Mutating a Minibinder Against a Bacterial Lysozyme

The target was a lysozyme from Burkholderiaceae.

Target sequence: MAVNNLIASQSCVDRIKATEELRLVGYLCPAGVPTDGWGHTGPEVRVGRQITLATAQANFDGDLYRKAEQPILNSVKVPLNQNQFDALVSLVFNIGAGNFASSTLLQKLNNRDYAGAAGQFLVWNKVRDPHTKQLVVSNGLSARRAAEKATFETAVA

Starting binder sequence: MDEKDFEKYLKKFYRYLIRYLYEINKKSKKGKKSSYKSFQKIADKLYKIYKKYLKKFKKIFFKKQ

Structure prediction before any mutation:
């Protein structure tokens, strides 16, 4: 039985959508994966195929649950408030459930080290440089991680 | 409850329905590619129903005209 029973707030949803451009015509992402909507992938996605806004919205809600909310609800074994949940949803949607599952952040969180977990948001700020193949800091990711950390640390009113 | 609060509540309810639909579809058709296509069709219909009733309820409970 899961310890937490939460759903991402509307403000969290709006912030994630703002970071994902809406595309109603399928395209290949840089990794060569057919993609549409708000970053949606799946076996039904076709390059060049147009989808409706209704489909994009339904796919986003399902993806938010599958990629972020469900992994958090299944793996976090300590109480979360709404702000902590929202911050984790934003992070996990971006870095992926696999990275979250093996993260130091999750380890610290499940040991009730909330402060240590908050700090671990900041480490997820790198991208691979296509020329050097090295992981380098992204200023954009660093800013996003800092905002997510701040959200995680904000007391619930 | 004002109109803005009503919209927020109804959207939250809709998102819980999508969550529940996803879990049912996952358990019912584990490992089947066609089950995802069926989920997409049902979820699309559910979103359209949600939007239709949101508009209808706003007219019934909050419209002055």
């Amino acid at each position: 039985m899961a310890v937490n029973n939460l759903i991402a707030s509307q403000s969290c949803v709006d912030r994630i959508k703002a970071t994902e451009e809406l595309r109603l015509v399928g395209y290949l992402c840089p990794a060569g994966v057919p993609t549409d909507g708000w970053g949606h992938t799946g076996p039904e996605v076709r390059v060049g195929r147009q989808i409706t806004l209704a489909t994009a919205q339904a796919n986003f809600d399902g993806d938010l649950y599958r990629k972020a909310e469900q992994p958090i609800l299944n793996s976090v074994k300590v109480p979360l408030n709404q702000n902590q949940f929202d911050a984790l949803v934003s992070l996990v949607f971006n870095i992926g459930a696999g990275n979250f599952a093996s993260s130091t952040l999750l380890q610290k969180l499940n040991n009730r080290d909330y402060a240590g977990a908050a700090g671990q948001f900041l480490v997820w700020n790198k991208v691979r440089d296509p020329h050097t193949k090295q992981l380098v800091v992204s200023n954009g990711l660093s800013a996003r991680r800092a905002a997510e950390k701040a959200t995680f640390e904000t007391a619930v009113a | 409850m004002d109109e803005k609060d009503f919209e927020k509540y109804l959207k939250k309810f809709y998102r819980y329905l999508i969550r529940y639909l996803y879990e049912i579809n996952k358990k019912s058709k584990k490992g089947k590619k066609s089950s995802y296509k069926s989920f997409q069709k049902i979820a699309d219909k559910l979103y359209k129903i949600y939007k239709k009733y949101l508009k209808k309820f706003k007219k019934i409970f909050f419209k002055k005209q």

The structures and binding changes below reflect a computer model's assessment of each mutant's interface, not measurements.

For the mutant changing binder Arg15 to His, predicted affinity declined. Arg15, in the first helix, had rested against target Ile7, hydrogen-bonded to the Ala8 backbone and formed a salt bridge with Glu69. The mutant could not be placed with confidence. Histidine is shorter and mostly uncharged, so it probably could not fill the same role. The starting design remained the incumbent, the best design so far.

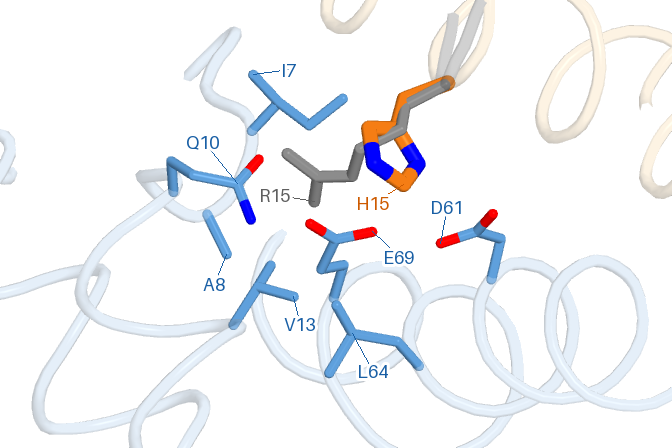
Arg15 to His, laid onto the earlier pose near target Ile7, Ala8 and Glu69, with the old side chain gray, the new one orange and target residues blue. Dashes in these pictures mark polar contacts in a single prediction; the text goes by what most predictions agree on, which may be fewer bonds.

Compared with the incumbent, the Lys33 to Arg mutant ranked about equally for predicted binding and was not kept. In the second helix, the lysine had touched target Pro43, whereas the arginine lay near the similarly charged target Arg46. Any repulsion apparently cost little.

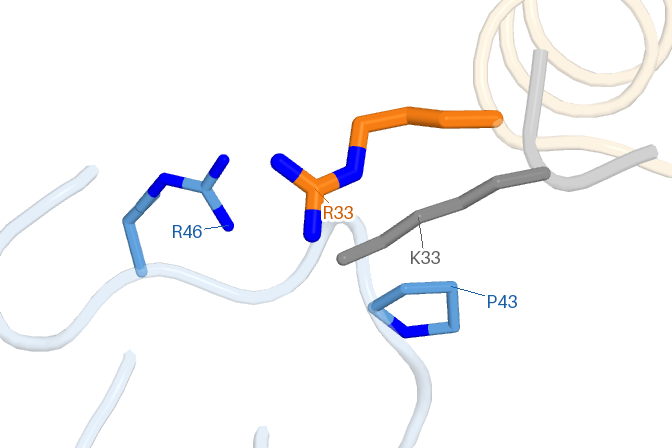
Lys33 to Arg, with target Pro43 and Arg46.

With Tyr36 to Phe, predicted binding held steady, and the incumbent stayed. This second-helix tyrosine had only grazed target His40, Pro43 and Glu44, and the phenylalanine settled against target Glu44. The hydroxyl seemed dispensable.

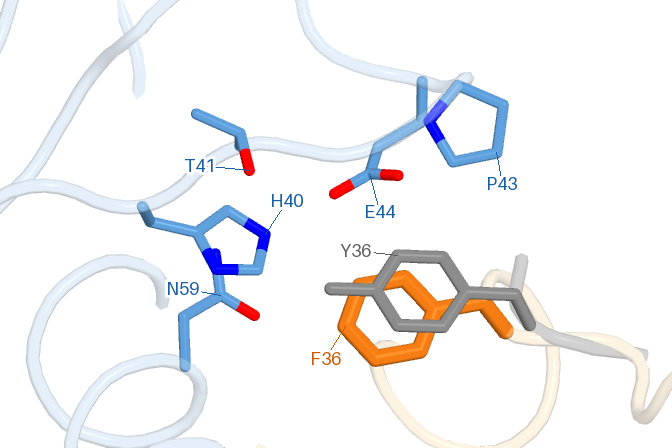
Tyr36 to Phe, with target His40, Pro43 and Glu44.

The Ile18 to Glu mutant was predicted to lose affinity and was discarded. Ile18, in the first helix, had lain against target Asp61. No reliable placement emerged for the mutant, but putting a carboxylate beside an aspartate would plausibly cause repulsion.

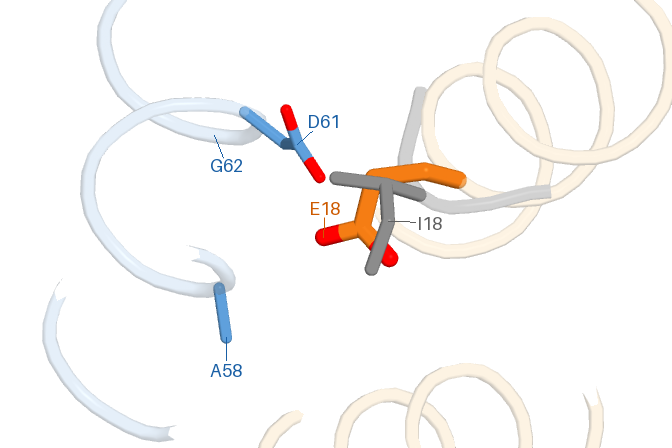
Ile18 to Glu, with target Ala58, Asp61 and Gly62.

For Tyr47 to Phe, computed affinity was essentially unchanged, and the mutation was not adopted. Either ring lay against target Ala54 and Gln57, suggesting that this second-helix position had little use for the hydroxyl.

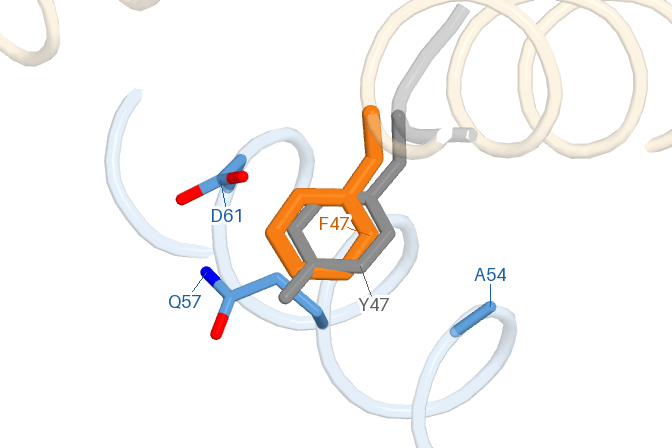
Tyr47 to Phe, with target Ala54, Gln57 and Asp61.

The Asp5 to Glu mutant ranked above the incumbent for predicted binding and replaced it. Neither side chain, early in the first helix, made lasting contact with the target. Elsewhere, binder Tyr36 gained contact with target Arg66, while binder Ile18 left Asp61, Arg19 left Ile7, and Asp44 lost its hydrogen bond to the Thr55 backbone. These shifts did not explain the gain.

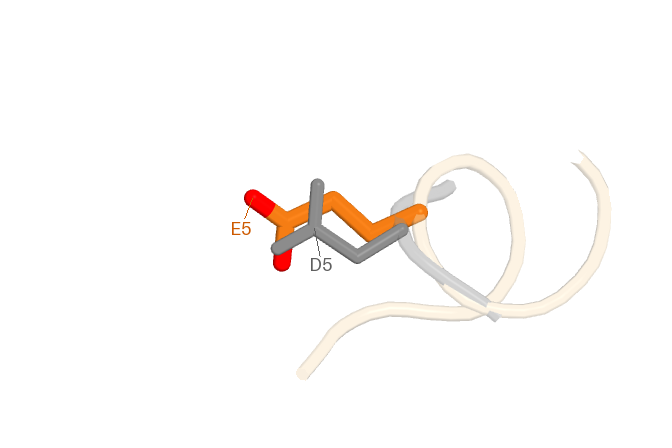
Asp5 to Glu, with no target residue near enough to be drawn.

With Tyr16 to Phe and Lys26 to Asn together, predicted binding weakened sharply, and both were dropped. In the first helix, Tyr16 had leaned on target Ile7 and Lys26 had only brushed Gln70. The model could not settle on a bound arrangement, and the loss could not be assigned to either mutation alone.

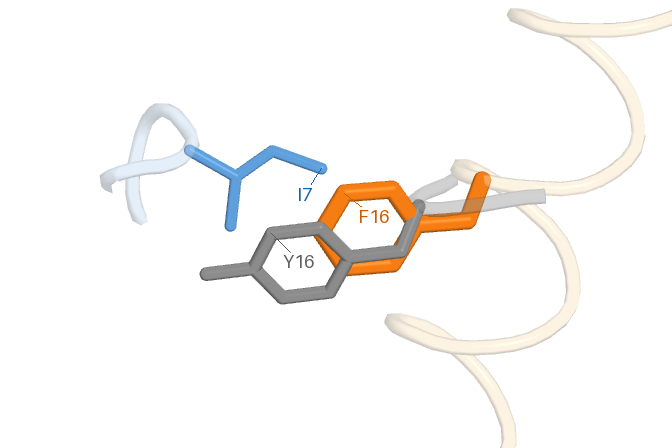
Tyr16 to Phe, with target Ile7.

The Phe39 to Tyr mutant was expected to lose much affinity and was set aside. Phe39, in the second helix, had sat against target Gly62, whereas the tyrosine only skimmed Ala58 and Gly62. Binder Tyr14 also lost its packing against target Asp61, and Tyr36 left Arg66. Glycine lets a ring approach the backbone closely, and such a fit may have accommodated an added hydroxyl poorly.

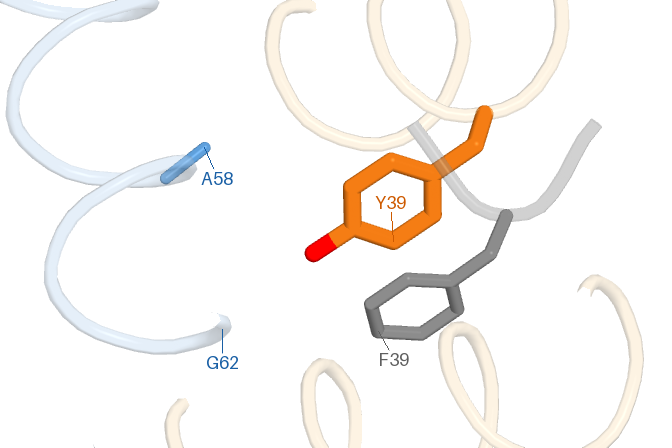
Phe39 to Tyr, with target Ala58 and Gly62.

For binder Asp44 to Glu, predicted affinity improved, and the mutant became the incumbent. The aspartate, in the second helix, had scarcely reached target Thr55 and Ala58. The glutamate lay against Ala54 and Thr55 and hydrogen-bonded to Thr55, so its extra methylene probably supplied the reach needed. Binder Ile18, Arg19 and Lys48 also regained contact with target Asp61, Ile7 and Ala54, respectively.

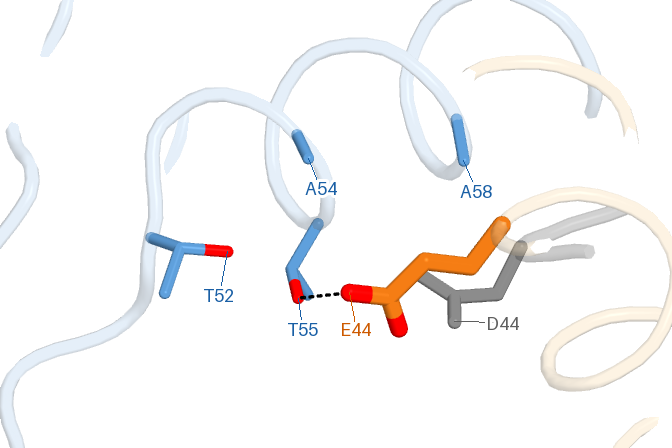
Binder Asp44 to Glu, with target Thr52, Ala54, Thr55 and Ala58.

Against the new incumbent, the Glu23 to Gly mutant ranked far lower for predicted binding and was rejected. From the first helix, Glu23 had hydrogen-bonded to target Tyr65 and Gln70 while resting on Tyr65. Glycine retained none of this, and its flexibility may also have destabilized the helix.

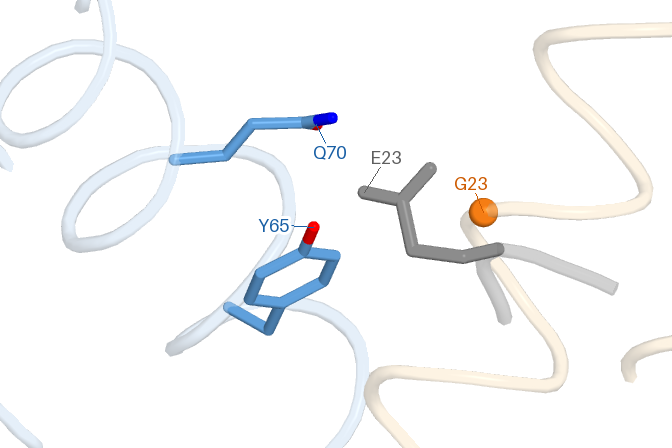
Glu23 to Gly, with target Tyr65 and Gln70.

With Lys26 to Ile and Lys27 to Ile, modelled binding improved, and both were carried forward. At position 26 in the first helix, a faint contact with target Gln70 disappeared. At position 27, where lysine had no stable partner, isoleucine met target Tyr65, whose ring suits a nonpolar neighbor. Binder Ile18 gained contact with target Ala58, and Tyr22 touched Gly62 and hydrogen-bonded to Arg66. Meanwhile, binder Tyr14 left Asp61 and Arg15 lost its salt bridge to Glu69. The new packing may have outweighed those losses, but neither mutation was tested alone.

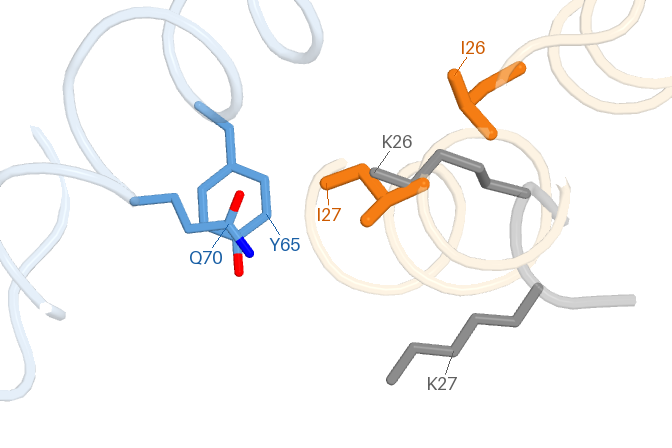
Lys26 to Ile and Lys27 to Ile, with target Tyr65 and Gln70 and the old binder laid onto the new pose.

The Tyr22 to Val mutant was predicted to lose substantial affinity and was not retained. The first-helix tyrosine had covered target Gly62 and Arg66 and hydrogen-bonded to Arg66. Valine touched Tyr65 and Arg66 but could offer neither a broad ring nor a hydroxyl, which likely explained the loss. Binder Ile18 and Ile27 also left target Ala58 and Tyr65.

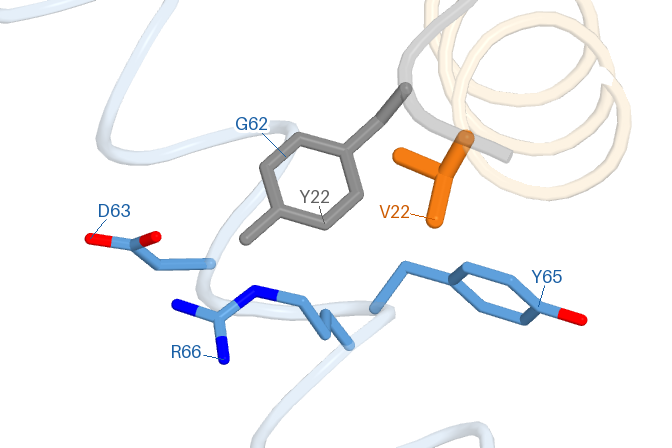
Tyr22 to Val, with target Gly62, Tyr65 and Arg66.

For Ala43 to Phe, computed affinity fell steeply, leaving the incumbent in place. The second-helix alanine had made only marginal contact with target Ala58, and phenylalanine pressed against Ala58 and Gly62. However, binder Ile18, Ile27 and Lys33 lost contact with target Ala58, Tyr65 and Pro43. The bulky ring probably crowded the interface and displaced useful packing.

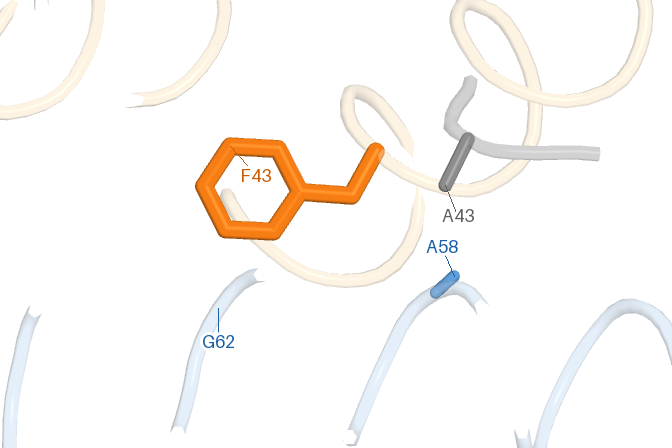
Ala43 to Phe, with target Ala58 and Gly62.

Phe39 to Tyr, now made in the current incumbent, ranked far lower for predicted binding and was again discarded. Here the phenylalanine had rested on target Ala58. The tyrosine touched Gly62 and hydrogen-bonded to the backbone of Ala58 and Gly62, but binder Ile18, Tyr22 and Ile27 lost their packing against target Ala58, Gly62 and Tyr65. In both backgrounds, the hydroxyl seemed to disturb the surrounding fit, even when it found partners.

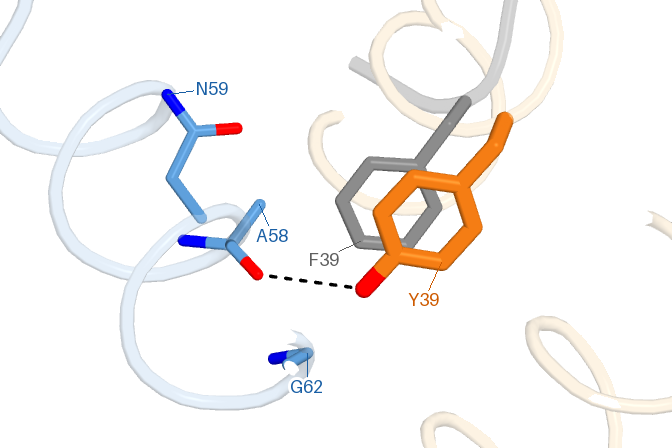
Phe39 to Tyr, with target Ala58, Asn59 and Gly62.

With Lys8 to Asp and Gln40 to Glu, predicted binding weakened greatly, and neither was kept. In the first helix, Lys8 had no regular partner and Asp8 barely reached target Gln10. In the second, Gln40 had hydrogen-bonded to target Glu44 and Asn59 and lain against Thr55. Glu40 still touched Thr55 and formed a salt bridge with Arg49, but lost those hydrogen bonds and placed a negative charge near target Glu44. That exchange was a plausible cause, although the mutations were not separated.

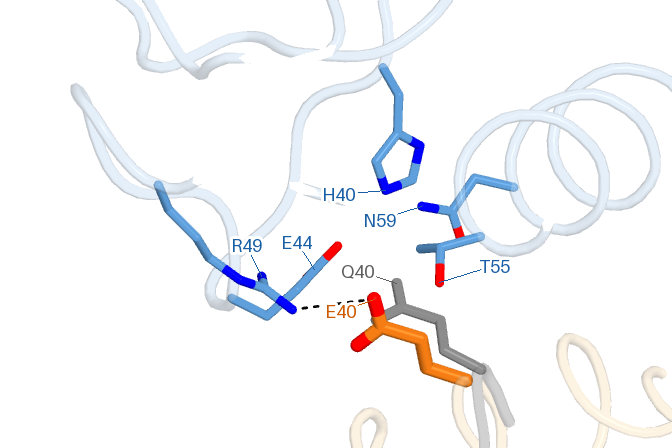
Gln40 to Glu, with target Glu44, Arg49, Thr55 and Asn59.

The Lys32 to Thr mutant was predicted to gain affinity and became the incumbent. This residue lay in the loop between the binder's helices, and both side chains only brushed target Pro43. The contacts offered no explanation for the improvement.

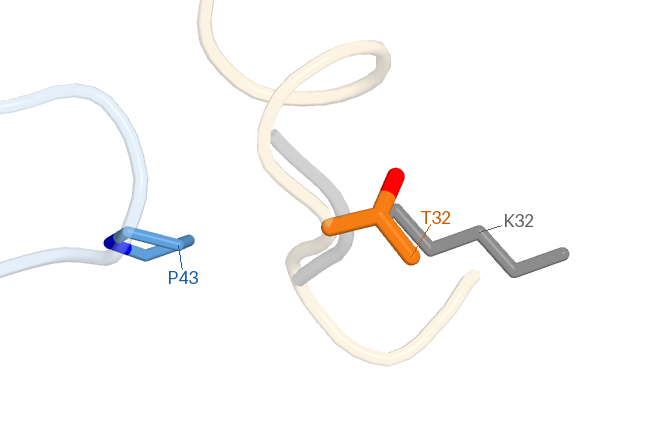
Lys32 to Thr, with target Pro43.

For Arg19 to Lys combined with Phe39 to Ser, predicted affinity dropped markedly, and the incumbent stood. Arg19, in the first helix, had hydrogen-bonded to the backbone of target Leu6, lain against Ile7 and Tyr65, and formed a salt bridge with Glu69. Phe39 had rested on target Ala58. The mutant had no dependable bound position. Lysine keeps the charge but lacks arginine's flat hydrogen-bonding group, and serine removes the ring, so either mutation could have been responsible.

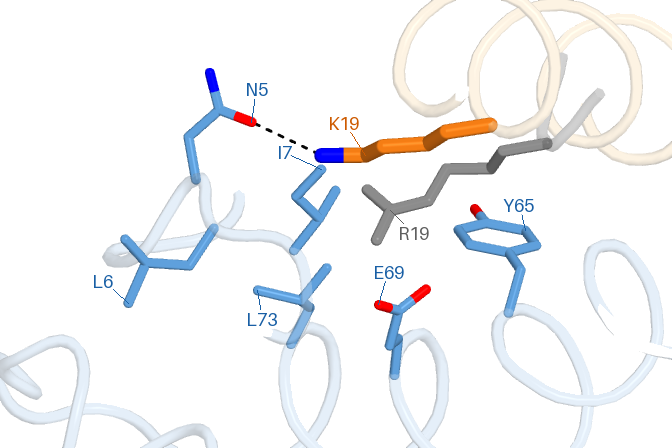
Arg19 to Lys, with target Leu6, Ile7, Tyr65 and Glu69.

The best design overall carried Asp5 to Glu, Lys26 to Ile, Lys27 to Ile, Lys32 to Thr and Asp44 to Glu. It ranked far above the starting design for predicted binding, and its interface was modelled with confidence.

Final binder sequence: MDEKEFEKYLKKFYRYLIRYLYEINIISKKGTKSSYKSFQKIAEKLYKIYKKYLKKFKKIFFKKQ

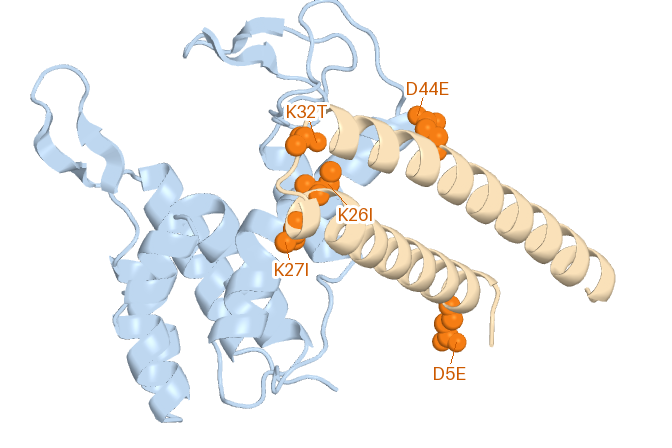
The whole final complex, with the target pale blue, the binder pale orange and side chains that differ from the start shown as orange spheres.

Along the binder's first helix, the predictions favored arginine at position 15, beside target Ile7 and the Ala8 backbone, and nonpolar Ile18 against Ala58. They favored Tyr22 over target Gly62 and Arg66, and Glu23 hydrogen-bonding to Tyr65 and Gln70. Binder Arg19 reaching target Glu69, Tyr16 on Ile7, and Ile27 on Tyr65 also belonged to this interface, though these positions were changed only in pairs.

Along the second helix, the predictions favored phenylalanine at 39 and a small residue at 43, both near target Ala58, and a glutamate at 44 long enough to hydrogen-bond to Thr55 and, in the best design, Thr52. With less certainty, they favored neutral Gln40 facing target Glu44 and Asn59. Binder positions 36 and 47 accepted tyrosine or phenylalanine, and 33 accepted lysine or arginine. The predictions argued against histidine at 15, an acid at 18, valine at 22, glycine at 23, tyrosine at 39 and bulk at 43. New contacts did not ensure better predicted binding, particularly when they came at the expense of packing around target Ala58, Gly62 and Tyr65.